Side-chain replacements in an antibody Fv against an archaeal thioredoxin

The target is the thiol reductase thioredoxin of an Archaeoglobales archaeon.

Target sequence: MIELNKENFDETISNGIVLVDFYSKQCGKCKLIEPILDDLSTKFNVKFAKLNVRENREIARRYGIIGLPVLILFENGKVLGKLKPKSDKEVKEFIESFLKS

Starting Fv: VH: QVQLQESGPGLVAPSQSLSITCTVSGFSLSSAVINWVRQPPGKGLEWLGMILPDDLTSYNSALKSRLSISKDNSKSQVFLKMNSLHTDDTARYYCARLLKGSMAYWGQGTTLTVSS VL: DIVLTQSPASLSASVGETVTITCRASGNVGTNLAWYQQKQGKSPQLLVYYVNNLMDGVPSRFSGSGSGTQYSLKINSLQPEDFGSYYCQHRDALTFTFGGGTKLEIK

The two are predicted to dock like this:
Amino acid sequence: MIELNKENFDETISNGIVLVDFYSKQCGKCKLIEPILDDLSTKFNVKFAKLNVRENREIARRYGIIGLPVLILFENGKVLGKLKPKSDKEVKEFIESFLKS
Amino acid sequence: QVQLQESGPGLVAPSQSLSITCTVSGFSLSSAVINWVRQPPGKGLEWLGMILPDDLTSYNSALKSRLSISKDNSKSQVFLKMNSLHTDDTARYYCARLLKGSMAYWGQGTTLTVSS
Amino acid sequence: DIVLTQSPASLSASVGETVTITCRASGNVGTNLAWYQQKQGKSPQLLVYYVNNLMDGVPSRFSGSGSGTQYSLKINSLQPEDFGSYYCQHRDALTFTFGGGTKLEIK
Repeated sequence: MIELNKENFDETISNGIVLVDFYSKQCGKCKLIEPILDDLSTKFNVKFAKLNVRENREIARRYGIIGLPVLILFENGKVLGKLKPKSDKEVKEFIESFLKS
Repeated sequence: QVQLQESGPGLVAPSQSLSITCTVSGFSLSSAVINWVRQPPGKGLEWLGMILPDDLTSYNSALKSRLSISKDNSKSQVFLKMNSLHTDDTARYYCARLLKGSMAYWGQGTTLTVSS
Repeated sequence: DIVLTQSPASLSASVGETVTITCRASGNVGTNLAWYQQKQGKSPQLLVYYVNNLMDGVPSRFSGSGSGTQYSLKINSLQPEDFGSYYCQHRDALTFTFGGGTKLEIK
């Protein structure tokens, strides 16, 4: 997964469909979701990326990130949806709403 | 075994309000995107709106002032409300689940007749 | 808002013929275009998503194509079960627009 920051965030989300995992290193649940996203990234022809909210508070605030992890799906810079994942099944169902595999 | 089923009042007087329920099964409503579509008799399909996992809604701009979509994840139910009904709102109303960017699973629909 | 214009609005054809239904957009649609079939008295069914991908169980005699503002659904060797109405649909982020429909009737 691509690591995002203030320098590459806007360009990365501006073209095509991008899934962004908003995380922190202190978030245990975030670590549980990362292998699921890595597996799914091999199944979908879209960019999977991640953003550390503690290092990028302005971006986290822009998208109203409250609590972690949060997955946001973007299409050409626009938000298609947000998910606070509770299970592997929910992550897959959220992605499959918009993406072909 | 994805299933969606609409239920509604059938017949409503003009100027009243509509409430239709979509009951779903075979998937988690909390991670799904649900759309509402209507079809007047003998006419085409008209998208009404949708609700997303985070309860964000999007509406047909022509109908937005009269529409409200909400859900109850614990009951697996999505609700369509429409105010200030006209006879032109007579239609079959469908709920549908988004998959692969398109409406892949549809309910059977429920007919609303707006008449005195 | 993008407007989808389907043509023809109505079409008569015989079993075994090949037909093409078109969907023209008022602006660039890209890949967010789908086709639905609706048989008399039934719910719509998704046939094609992302321009040219067939849903599971859809016969290979159906094919979608197009780009930009011009899209087509082709049905090779029509079967009796193919008669009904066809709708194209565009998704722009979180809004959807249907075309006006094409009614395919037995000649």

Residues are numbered sequentially along each chain, not by an antibody scheme. Every structure and outcome here is a prediction, with no experiment behind it.

The starting design sits on a target helix and the neighboring strands. Heavy CDR-H1 hydrogen-bonds to target Glu90 and Glu93 in the helix, CDR-H2 rests on Phe94 and Lys82, and CDR-H3 covers Glu96 through Lys100. The light chain reaches target Glu75, Lys78 and Leu80 on the strands, as well as Lys100. Both chains meet target Phe98. Each design is compared with the best so far, called the incumbent.

1. Heavy L52Y/light Y49F replaces a CDR-H2 leucine that grazes target Leu80, Gly81 and Phe98, and a framework tyrosine lying against target Lys100. The design is far less likely to bind, by the model. No reliable pose emerges, so neither the added ring nor the missing hydroxyl can be singled out.

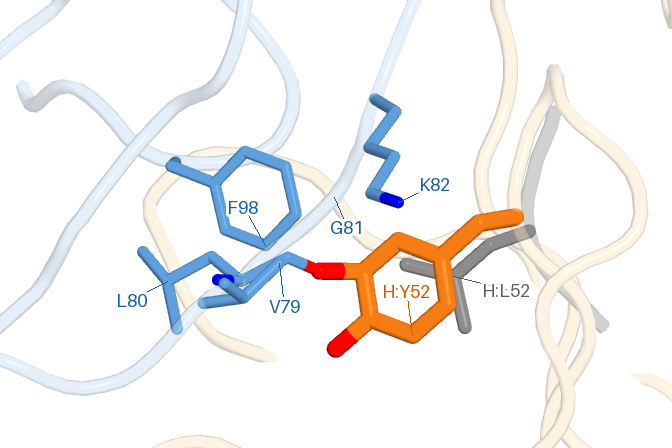
Heavy L52Y near target Leu80, Gly81 and Phe98, with the old side chain gray, the new one orange and target residues blue. Here and below, any dashes link polar atoms that lie close in one sampled model; the text counts only contacts that most of the models share.

2. Heavy K100Y changes a CDR-H3 lysine that packs against target Leu99 and Lys100 and makes backbone hydrogen bonds with Glu96 and Ser97. The replacement is expected to enhance affinity and joins the incumbent. Tyrosine keeps these contacts, although the light chain loses its hold on target Lys100 and light Leu94 leaves Phe98. The ring probably offers a broader packing surface while removing a positive charge beside the target's lysine.

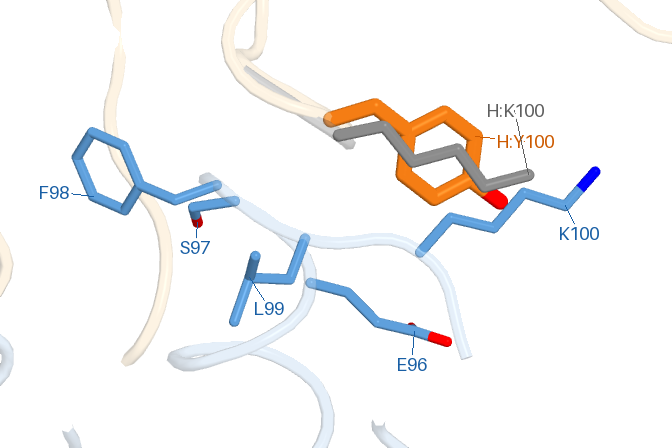
Heavy K100Y with target Glu96 through Lys100.

3. Heavy L52F acts alone on the leucine that brushes target Leu80 and Gly81. It comes out behind in the prediction. Phenylalanine does pack against Leu80, but a rigid ring may fit this space less comfortably than leucine.

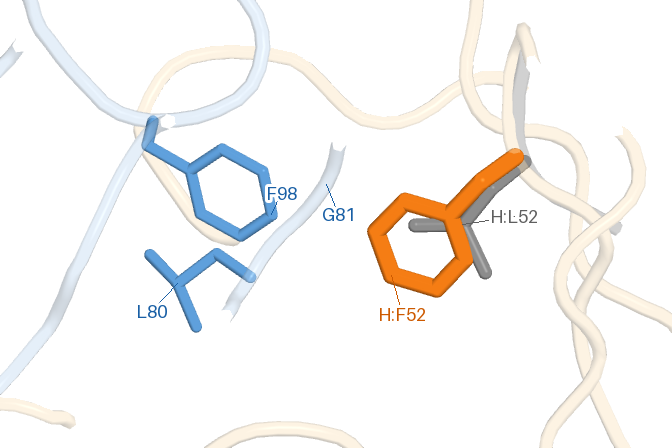
Heavy L52F beside target Leu80, Gly81 and Phe98.

4. Heavy Y100R/light A93G replaces the tyrosine on target Leu99 and Lys100, and a CDR-L3 alanine that skims Glu75, Lys78 and Leu80. The pair is predicted to destabilize the complex. Arginine keeps the backbone bonds but loses target Lys100, while glycine and neighboring light Asp92 lose touch with target Lys78. Charge repulsion or a looser CDR-L3 could be responsible.

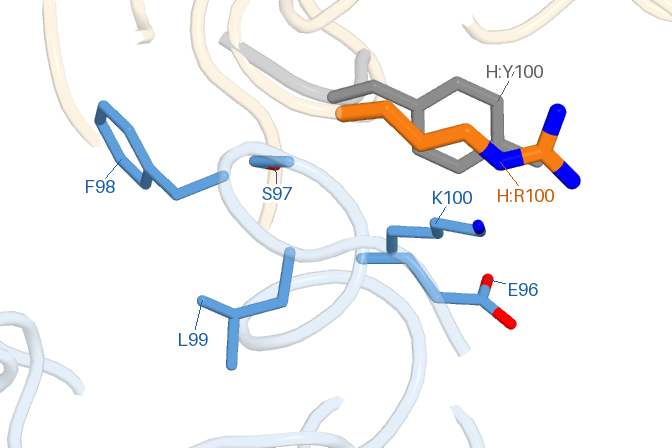
Heavy Y100R with target Glu96 through Lys100.

5. Heavy S31M/L98R alters a serine that touches target Glu90 and hydrogen-bonds to Glu93, and a leucine resting on Ser97 and Phe98. Predicted binding falls sharply, and the model finds no convincing pose. Removing a hydroxyl beside the acids or placing a charge against Phe98 could each be costly.

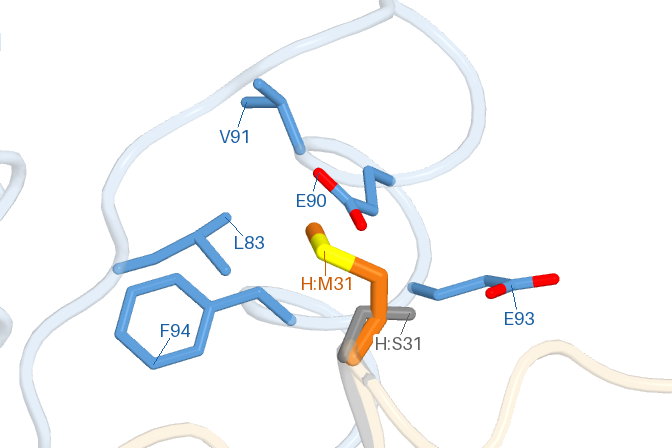
Heavy S31M, laid onto the earlier design's pose, near target Glu90, Glu93 and Phe94.

6. Heavy L99F enlarges a CDR-H3 residue that leans on target Glu96. The model finds this design less likely to bind. The ring still meets Glu96 and some packing appears elsewhere, while light Asp92 loses its salt bridge to target Lys78. These mixed changes give no clear explanation.

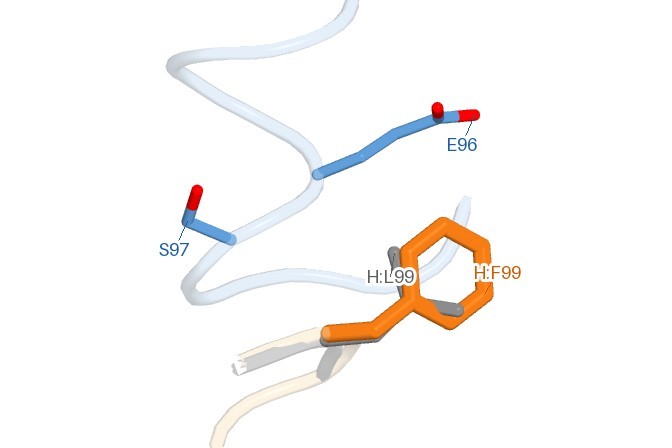
Heavy L99F beside target Glu96 and Ser97.

7. Heavy S30G/Y100Q removes a hydroxyl bonded to target Glu90 and the ring lying on Leu99 and Lys100. The pair is expected to reduce affinity greatly. Glutamine preserves the tyrosine's contacts, whereas glycine loses Glu90 and only grazes target Leu83. The missing hydrogen bond is a plausible cause, though losing the ring may also matter.

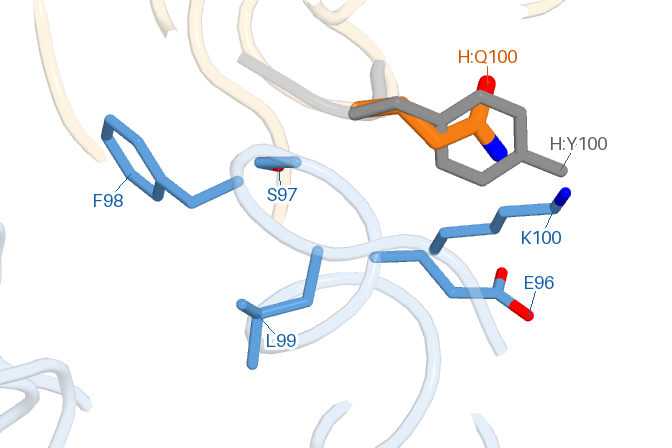
Heavy Y100Q with target Glu96 through Lys100.

8. Heavy P53A/Y100D changes the CDR-H2 proline stacked against target Phe94, along with the tyrosine at the helix's end. The design comes out far behind in the prediction, without a dependable pose. Alanine may relax the loop, and aspartate may repel target Glu96, but their effects cannot be separated.

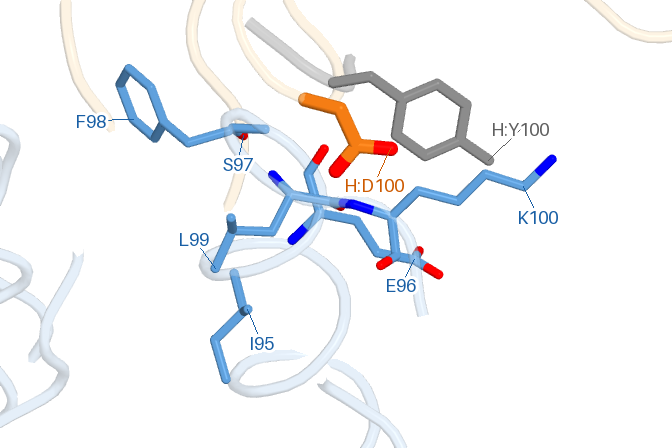
Heavy Y100D, laid onto the earlier design's pose, with target Ile95 through Lys100.

9. Heavy A32N replaces a CDR-H1 alanine that just reaches target Ser97. It is predicted to stabilize the complex, and the new incumbent carries it alongside heavy Tyr100. Asparagine hydrogen-bonds to target Glu93, as the heavy Ser28 backbone lets go of that residue. Heavy Ser31 gains a backbone bond with target Phe94, and light Leu94 returns to Phe98. A polar side chain seems to seat the loop better on this acidic stretch.

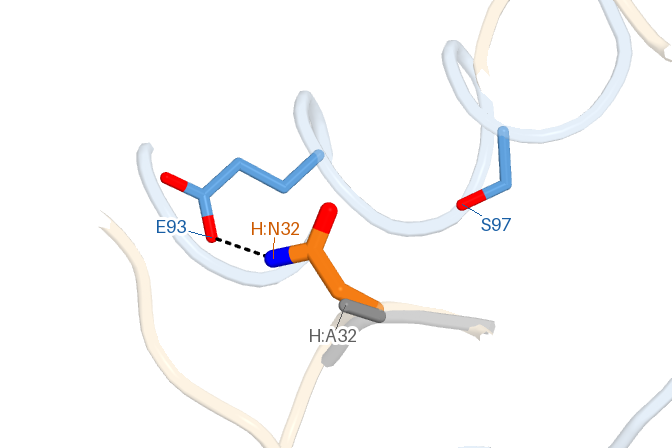
Heavy A32N beside target Glu93 and Ser97.

10. Heavy L98M exchanges the leucine on target Ser97 and Phe98 for an unbranched side chain. Predicted affinity is about level, so leucine stays. Methionine keeps Phe98 but gives up Ser97, and heavy Gly101 gains a backbone bond with Phe98. Similar size and hydrophobicity probably make the exchange tolerable.

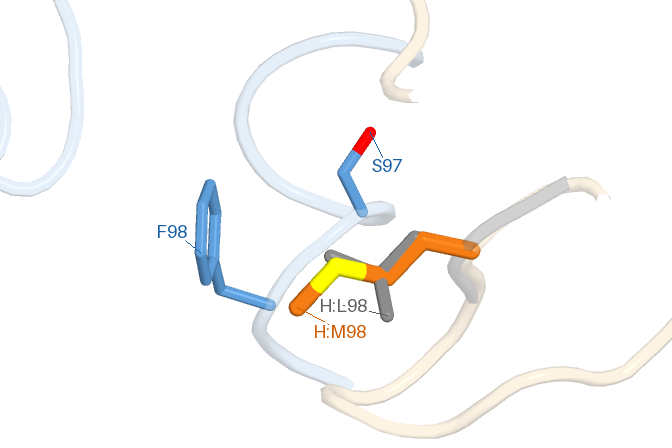
Heavy L98M beside target Ser97 and Phe98.

11. Heavy Y100E puts an acid in place of the ring on target Leu99 and Lys100. By the model, binding becomes less likely. The backbone bonds and packing persist, but no salt bridge forms with target Lys100. Since lysine also trails tyrosine here, the position appears to prefer a neutral ring to either charge.

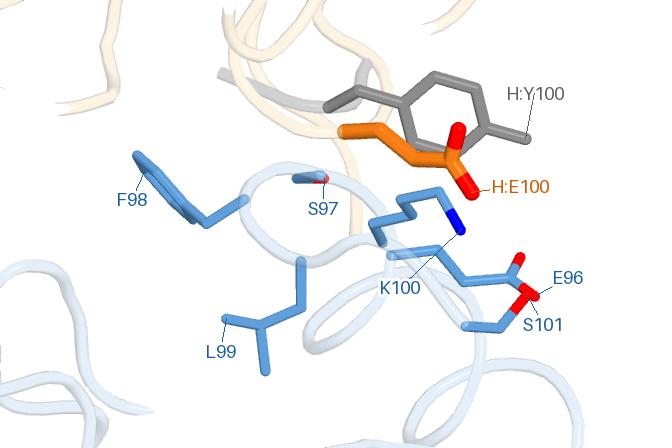
Heavy Y100E with target Glu96 through Ser101.

12. Heavy N32S shortens the side chain bonded to target Glu93. The prediction is essentially unchanged, and asparagine is retained. Serine only brushes Glu93 and Ser97, but the heavy Ser28 backbone recovers its bond to Glu93. That may compensate, which suggests the asparagine's own bond is not essential.

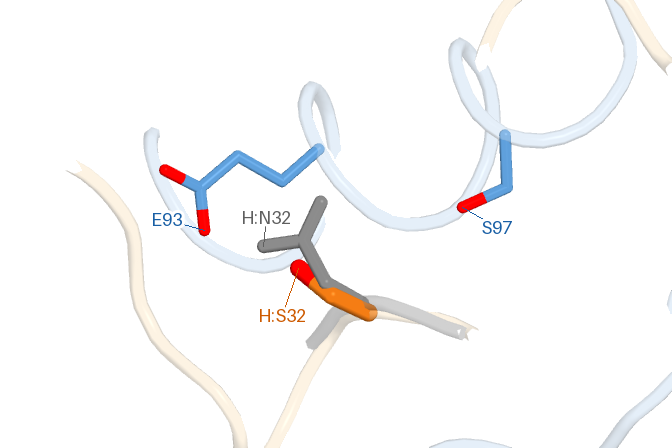
Heavy N32S beside target Glu93 and Ser97.

13. Light D56L replaces a CDR-L2 aspartate with no lasting target contact. The design draws level with the incumbent in the prediction and is not kept. Leucine finds no steady partner either, so the position probably contributes little.

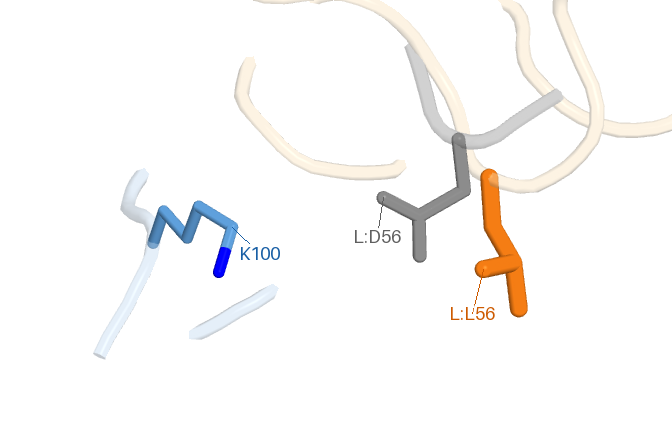
Light D56L with target Lys100.

14. Heavy L52F returns, now with heavy Asn32 present and the leucine grazing target Leu80, Gly81 and Phe98. It is predicted to destabilize the complex severely. The ring packs against these residues, but heavy Val33 and light Leu94 lose target Phe98. Its bulk seems to displace neighbors that fit better.

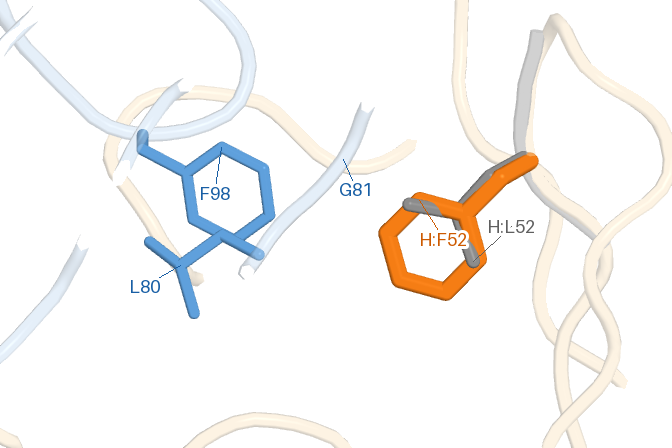
Heavy L52F beside target Leu80, Gly81 and Phe98.

15. Heavy D54S replaces the CDR-H2 aspartate lying against target Lys82. A reduction in affinity is expected. Serine hardly reaches the lysine and lacks the negative charge that presumably complements it.

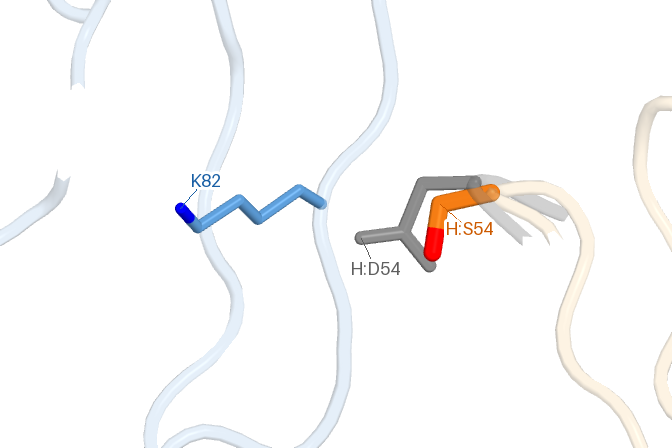
Heavy D54S beside target Lys82.

16. Heavy L98Y introduces a ring where leucine meets target Ser97 and Phe98. The model places it far behind. Tyrosine keeps those contacts, but light Leu94 loses Phe98. Given that methionine is tolerated, the ring is probably too bulky or rigid.

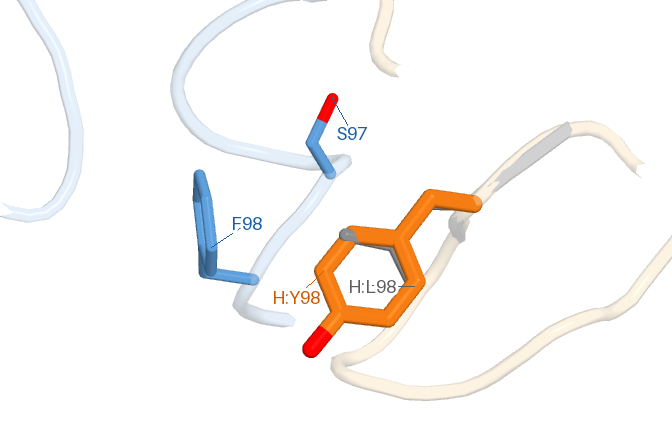
Heavy L98Y beside target Ser97 and Phe98.

17. Light N32K/A93H changes a CDR-L1 asparagine hydrogen-bonded to target Glu75, and the alanine that skims Glu75, Lys78 and Leu80. The pair comes out ahead in the prediction and enters the incumbent. Lysine forms a salt bridge with Glu75. Histidine hydrogen-bonds to Glu75 and the target Val79 backbone, and packs against Lys78 and Leu80. Charge pairing and fuller coverage of the strand may both help, but neither replacement is tested alone.

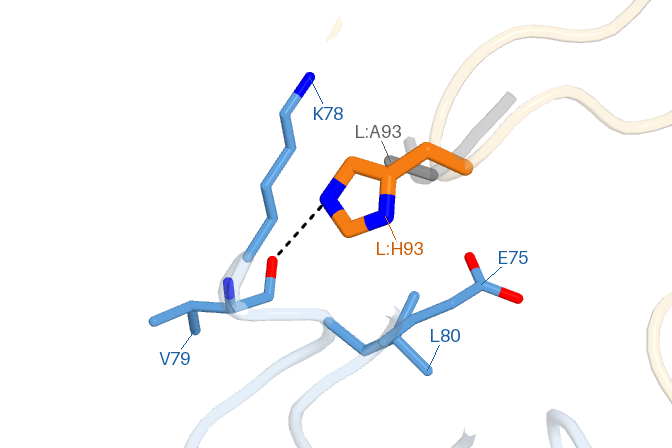
Light A93H with target Glu75, Lys78, Val79 and Leu80.

The best design overall combines heavy A32N/K100Y with light N32K/A93H. By the model, it is far more likely to bind than the starting design, and its interface is confidently predicted.

Final Fv: VH: QVQLQESGPGLVAPSQSLSITCTVSGFSLSSNVINWVRQPPGKGLEWLGMILPDDLTSYNSALKSRLSISKDNSKSQVFLKMNSLHTDDTARYYCARLLYGSMAYWGQGTTLTVSS VL: DIVLTQSPASLSASVGETVTITCRASGNVGTKLAWYQQKQGKSPQLLVYYVNNLMDGVPSRFSGSGSGTQYSLKINSLQPEDFGSYYCQHRDHLTFTFGGGTKLEIK

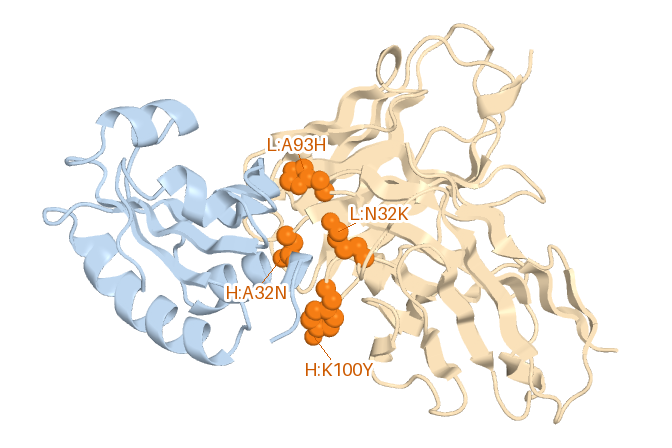
The final complex, with the target pale blue, the binder pale orange and side chains that differ from the start as orange spheres.

Around target Phe98, the predictions favor moderately sized hydrophobic side chains: heavy Val33, light Leu94, and leucine or methionine at heavy 98. At the helix's end they favor tyrosine at heavy 100, with CDR-H3 backbone bonds to target Glu96 and Ser97. Target Glu90 and Glu93 suit small polar partners, namely serines at heavy 30 and 31 and asparagine or serine at heavy 32. Heavy Pro53 covers target Phe94, although it and those two serines are only ever replaced in pairs with other changes.

On the strands, the predictions favor complementary charge: heavy Asp54 by target Lys82, and light Arg91 with the Lys32 and His93 combination around target Glu75. They argue against aromatic rings at heavy 52, 98 and 99, against charge at heavy 100, and against adding a contact that pushes other residues off target Phe98.